Student: The target is protease synthase and sporulation negative regulatory protein pai 1, from Lactococcus.

Target sequence: MTALQGLSIETFTETFGEQNPKADLNLYLKTAFSIHKLRQELDNPNNKFYFVFYEEFLVGYTKLKETKIHRNLVHYNTLEVERIYVKKEFQGCGIGKYLLEYACNKGRQLHKDYVYLSVWEKNEKALGFYKSQKFIESGKRVFNLGTLPQNDLIMMKKIGK

Starting minibinder: MKIIVTEDEVRIILDEDATPEEVEEADKKLKKIVEELEKKNGGKEYQQVWEKKLKDGKKLTLIEALKR

Co-folded model of the target and the binder:
């Protein structure tokens, strides 16, 4: 549990810390990555956490969540990549691709229609990466970083046939 | 692909160039093996480990975090 919390805080801070006010970042970190919150998430059977190692080093993690979405009165079963984090010094080494490939394969195993994720609209590096992995922008949502609303883009990839 | 079963773990090892079909087959086989082992051993949970051998001799390993 403590390792998951530490890695989550480290990778989130590395990704967003320089671009956001410290007060909003600290508020988000206290709520989203508290031991209590992470315990609740881990106990929920729809949530699966995976650690990724490069050799013996823990370099990232992902949280996959089984969800459903509604589109035009149709329910789609989806697998959400709710969190995907790779330590900054290991980014660009194919680890993110490996995690997304695993998510797609897991979604196919679970008979899901789509894999989806949300990404901060200003995170151009991540957007380019997801587009290179065949994810398509399919909507928008608001994400609150503490009290500061952020616009996220919803990216989806159809899996299977 | 190579599958290794130990006391608490089922590990699948794939090469970096494994096709999507090979990965899917490996996932199905891992699931089947884990289900059989858990049934045989009174519902004991086995750690599922996915290892990818990179071309430079290094490896990436994916491990599910258990709820304990």

Tutor: All structures and mutation effects here come from computer predictions, not measurements.

Student: If V23S, K58R and T61F go into the binder, is the complex more or less stable?

Tutor: Far less stable, by prediction. Originally, binder Val23 touches target Asn105, Lys58 rests against target Tyr54 and Glu55, and Thr61 pairs its backbone with target Phe53. The variant cannot be placed reliably, so the cause is unclear.

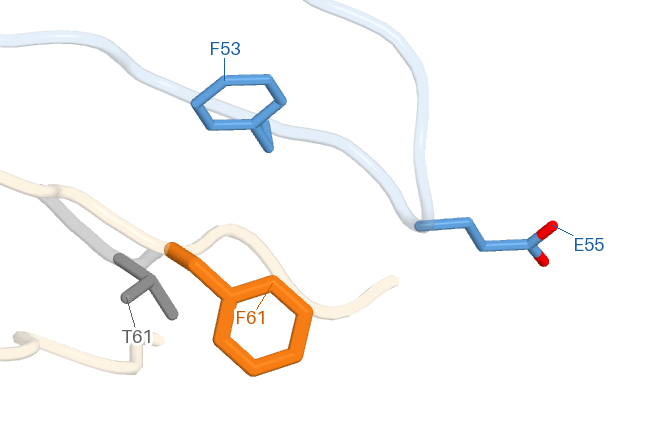
T61F beside target Phe53 and Glu55, with the old side chain gray, the new orange and the target's residues blue. Only one of the repeated predictions is pictured each time, with dashes for its possible hydrogen bonds; the discussion ignores those that don't recur across predictions.

Student: Does the L60F and T61F variant retain less affinity than the starting design?

Tutor: Yes, far less is predicted, and no dependable arrangement emerges. Binder Leu60 normally nestles among target Tyr54, Ile95 and Tyr98, where a rigid ring may not fit. T61F is also suspect, since both variants share it.

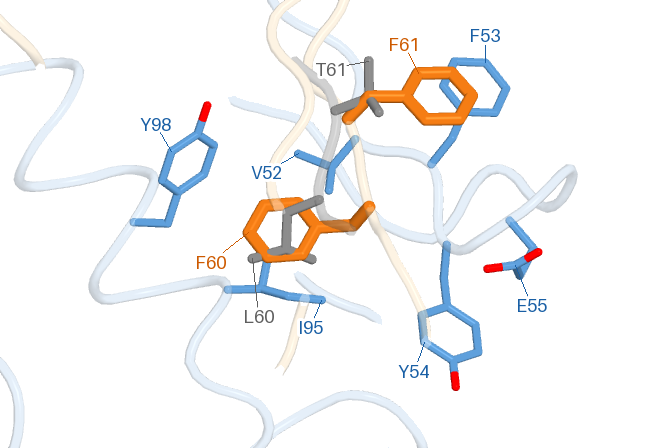
L60F and T61F near target Phe53, Tyr54, Ile95 and Tyr98.

Student: Do W50V, K58S and L60Y make the association less stable?

Tutor: Yes, the modelled association is much weaker, and its geometry uncertain. Binder Trp50, which lies against target Tyr50 and Tyr102, shrinks along with Lys58, while position 60 again takes a ring. Lost packing or crowding could be responsible.

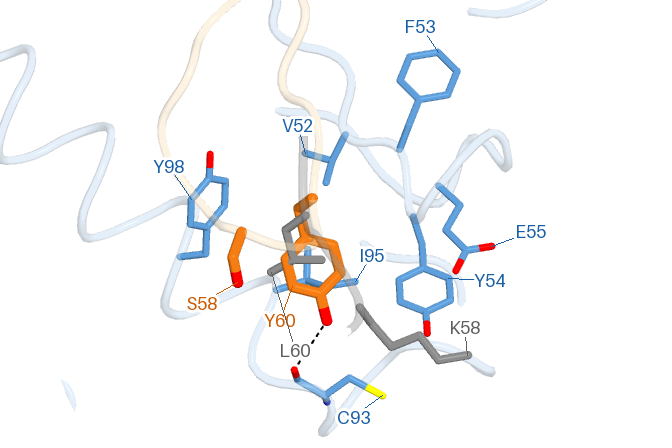
L60Y and K58S near target Tyr54, Glu55, Ile95 and Tyr98.

Student: With V23S, D27T and K58Y, is the complex more or less stable?

Tutor: About equally stable in the prediction, so the starting design remains the current lead. Binder Ser23 hydrogen-bonds to target Asn105, Thr27 gains a backbone hydrogen bond with target Gln109, and Tyr58 keeps the lysine's packing partners. These positions seem tolerant.

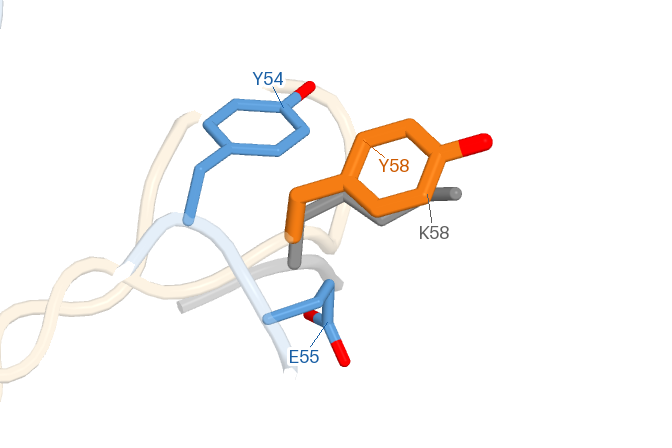
K58Y beside target Tyr54 and Glu55.

Student: Does the K59E, L62I and E64R variant retain less affinity than the current lead?

Tutor: Yes, predicted affinity drops sharply, with no trustworthy placement. In the lead, binder Lys59 meets target Glu55, and binder Glu64 forms a salt bridge with target Lys48, so both charge reversals could cause repulsion. Isoleucine might also disturb binder Leu62's fit among target Tyr50, Val52, Tyr98 and Tyr102.

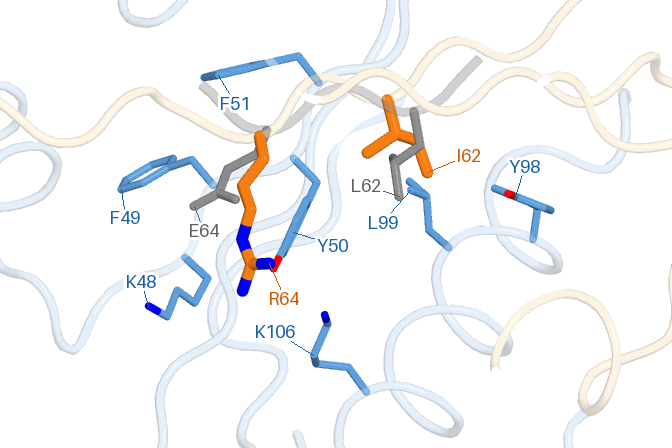
L62I and E64R near target Lys48, Tyr50 and Tyr98.

Student: Does D27E make the association less stable?

Tutor: No, computed stability is about the same, and the lead stays. Binder Asp27 only grazes target Asn105 and Gln109. The longer glutamate settles against Asn105 without evident benefit.

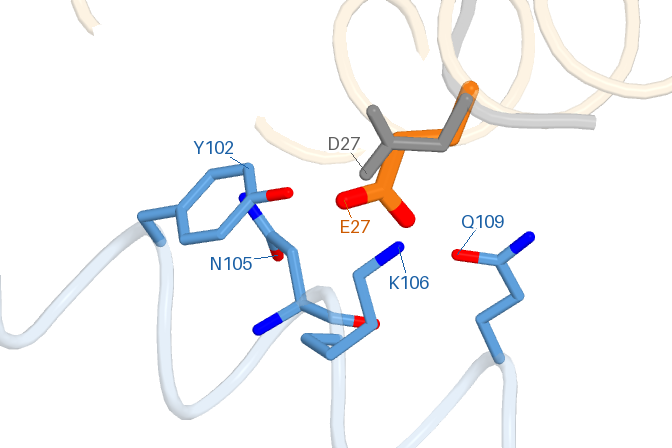
D27E near target Tyr102, Asn105, Lys106 and Gln109.

Student: If T61V and I63F go in, is the complex more or less stable?

Tutor: Much less stable, as modelled, with no clear docking position. In the lead, binder Thr61 and Ile63 pair with the backbones of target Phe53 and Phe51, as neighbouring strands do in a sheet. Ile63 also leans on Phe53, so a bulkier ring might disrupt the pairing, though neither mutation is tested alone.

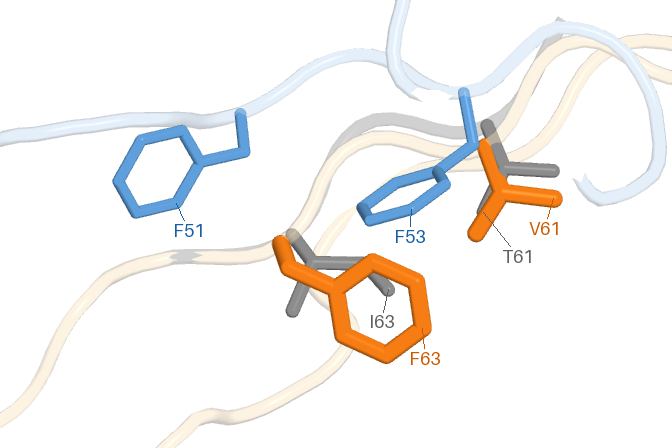
I63F and T61V beside target Phe51 and Phe53.

Student: Does the K52E, K59H and L62V variant retain less affinity?

Tutor: Yes, it is predicted to retain less. Binder Glu52 still touches target Tyr98, and Val62 keeps the leucine's partners. His59 preserves the backbone bonds to target Glu55 but loses the packing there. That loss, looser filling by valine or reduced positive charge might explain it.

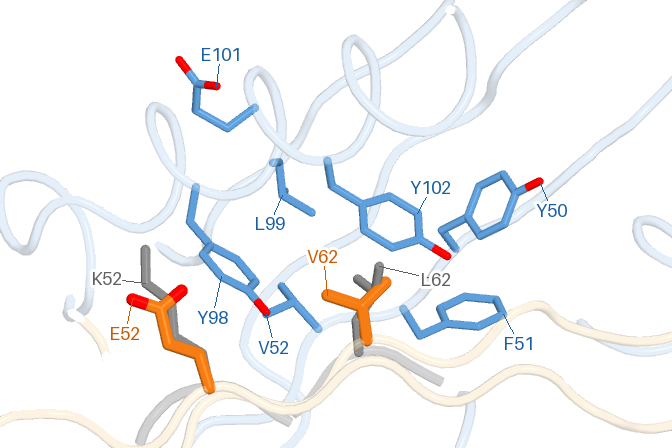
L62V and K52E near target Tyr50, Val52, Tyr98 and Tyr102.

Student: Do T61I and A65I destabilize the association?

Tutor: No, expected stability is about the same, so neither is kept. Both preserve their backbone bonds, and binder Ile65 reaches beyond target Phe49 and Phe51 to Leu4, Leu42 and Tyr50, with no net gain. Tolerance of isoleucine at 61 suggests that I63F, more than T61V, hurts the earlier variant.

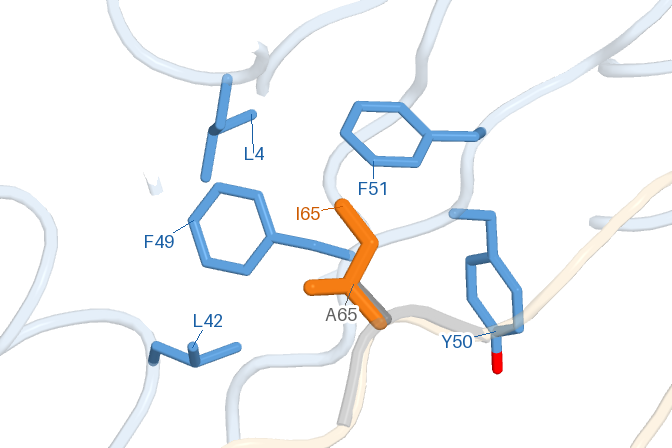
A65I among target Leu4, Leu42, Phe49 and Phe51.

Student: If W50I goes into the binder, is the complex more or less stable?

Tutor: More stable, by prediction, and this becomes the current lead. Binder Ile50 keeps target Tyr102 but gives up the tryptophan's contacts with target Tyr50 and Tyr98; binder Leu62 also loses Tyr98. Meanwhile, binder Glu24 gains packing on target Asn105 and a salt bridge with Arg108, and binder Asp27 hydrogen-bonds to Tyr102. The smaller side chain may let the binder's helix settle against the target's.

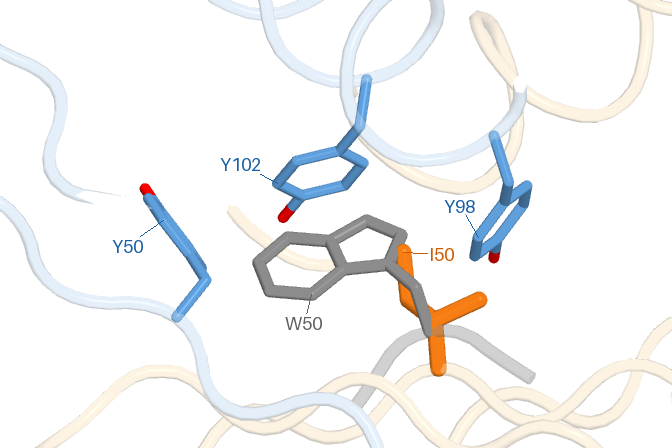
W50I beside target Tyr50, Tyr98 and Tyr102.

Student: Does the I63N and K67F variant retain less affinity than this lead?

Tutor: Yes, far less is expected, and its placement is unresolved. Replacing binder Lys67 removes a like charge near target Lys48, but polar asparagine is probably a poor substitute for Ile63 against target Phe53. Their effects cannot be separated.

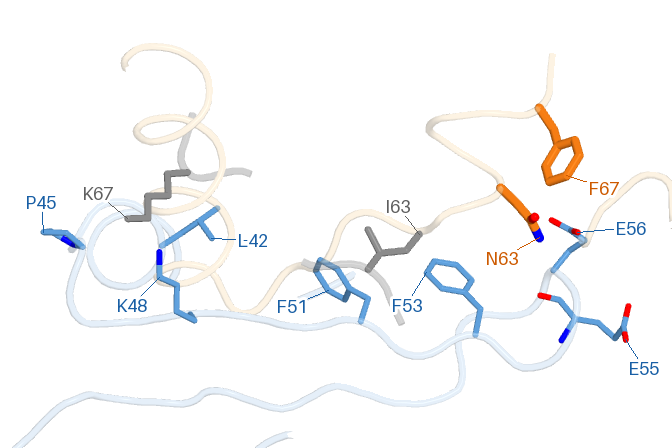
K67F and I63N, overlaid on the earlier design's pose, near target Lys48, Phe51 and Phe53.

Student: Do D27E and A65Y make the association less stable?

Tutor: No, it is predicted to become more stable, and both are carried forward. Binder Tyr65 keeps alanine's contacts and adds target Leu42. Binder Glu27 still touches target Tyr102, but trades bonds to Tyr102, Lys106 and Gln109 for one to Asn105, while binder Lys31 picks up Gln109. Covering more hydrophobic surface may help, though D27E, neutral earlier, could matter alongside Ile50.

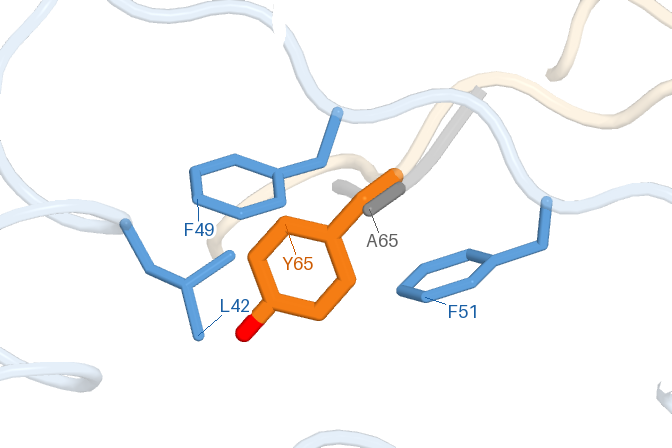
A65Y beside target Leu42, Phe49 and Phe51.

Student: With E45Q, K52R and Y65L, is the complex more or less stable?

Tutor: More stable, as computed, making this the current lead. Binder Arg52 lies against target Tyr98, which the lysine only brushes in the previous lead; arginine's flat tip suits aromatic rings. Binder Leu60 regains target Val52 and Tyr98. Leu65 keeps target Phe49 and Phe51 but loses Leu42, and Gln45 makes no lasting contact. No single mutation can take the credit.

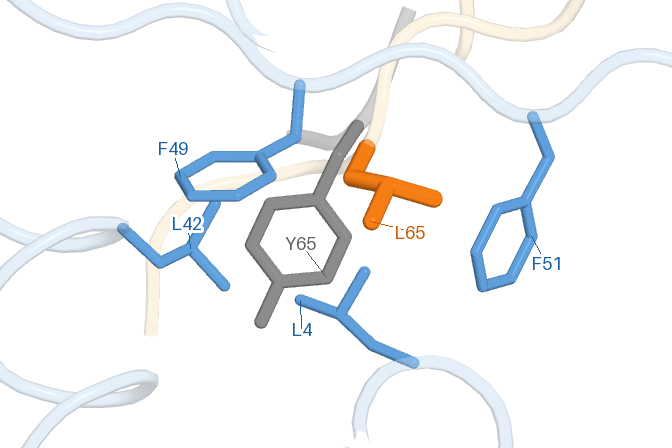
Y65L near target Leu4, Leu42, Phe49 and Phe51.

Student: Does the T6D and L65E variant retain less affinity?

Tutor: Yes, predicted affinity falls. Binder position 6 has no persistent target contact either way. Glu65 keeps the backbone bond but puts a charge against target Leu42, Phe49 and Phe51, where shedding water is probably costly. Binder Lys59 and Arg68 also lose packing on target Glu55 and Asp43, respectively.

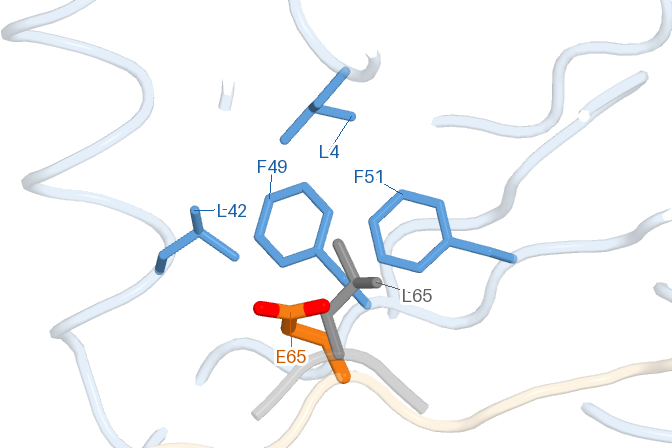
L65E near target Leu42, Phe49 and Phe51.

Student: Do Q47I and E64I make the association less stable?

Tutor: Yes, far less stable in the prediction, with no reliable bound structure. Binder Gln47 has no regular partner on the target, whereas Glu64 rests on target Lys48 and Tyr50. Losing the acid beside that lysine may hurt, but an effect of Q47I cannot be excluded.

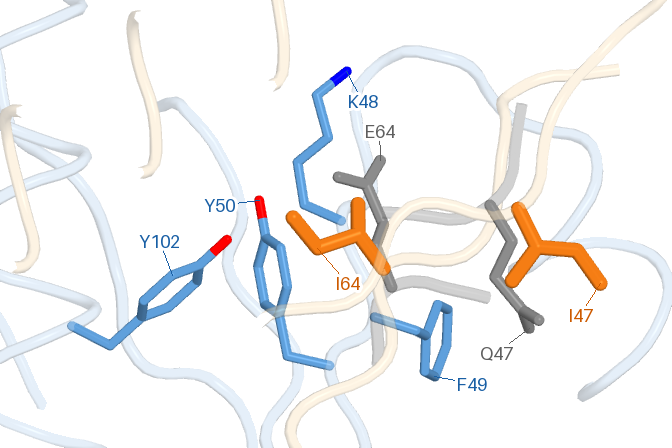
E64I and Q47I near target Lys48, Tyr50 and Tyr102.

Student: If I50M, D56E and E64A go in, is the complex more or less stable?

Tutor: Less stable, as modelled, so the lead stands. Binder Met50 only skims target Tyr98 and Tyr102, Glu56 loses aspartate's hydrogen bond to target Tyr54, and Ala64 keeps target Tyr50 but loses Lys48. Binder Arg52 and Leu62 also slip off Tyr98. Any of these could contribute.

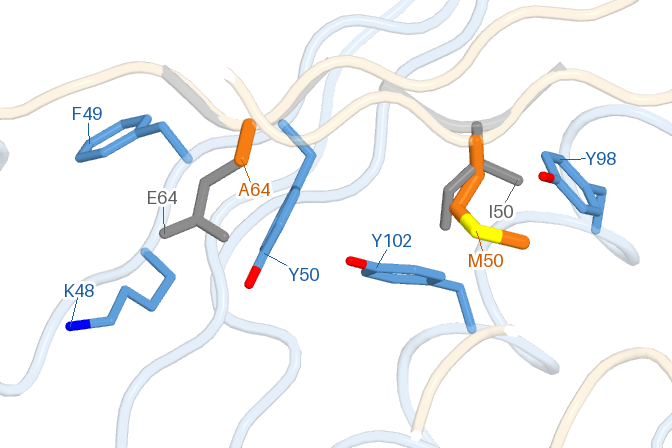
E64A and I50M near target Lys48, Tyr50, Tyr98 and Tyr102.

Student: Which design comes out best overall?

Tutor: The one carrying D27E, E45Q, W50I, K52R and A65L. It has a confidently modelled interface and is predicted to bind far better than the start.

Its sequence: MKIIVTEDEVRIILDEDATPEEVEEAEKKLKKIVEELEKKNGGKQYQQVIERKLKDGKKLTLIELLKR

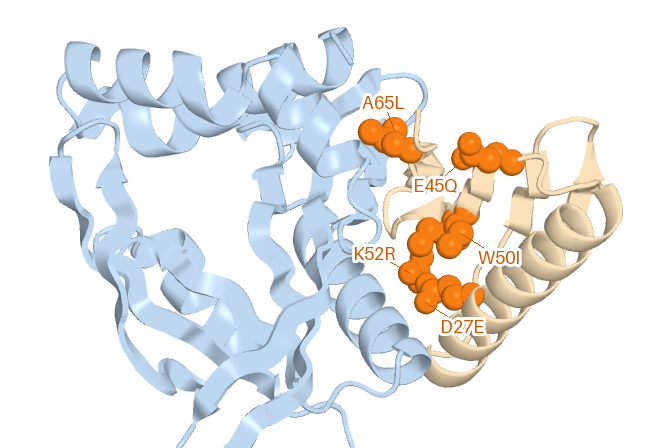
The whole final complex, with the target pale blue, the binder pale orange and side chains that differ from the start as orange spheres.

Student: What does this target want from a binder?

Tutor: The predictions favor backbone pairing from binder positions 59, 61, 63 and 65 to target Glu55, Phe53, Phe51 and Phe49. Aliphatic binder residues Leu60, Leu62 and Ile63 cover the largely aromatic surface alongside, and position 65 suits a hydrophobic residue such as leucine.

Against the target's helix, they favor isoleucine over tryptophan at binder position 50, the only gain traced to a single mutation. The best design also sets Arg52 on target Tyr98, Glu24 by target Arg108 and Glu27 by target Asn105. Along the paired strand, it keeps Asp56 by target Tyr54, Lys59 by target Glu55 and Glu56, and Glu64 by target Lys48.

The warnings are less certain, because they come from combined mutations. In the binder, the predictions favor avoiding aromatic rings at 60, 61 and 63, a polar residue at 63, an acid at 65, and the loss of Lys59 or Glu64.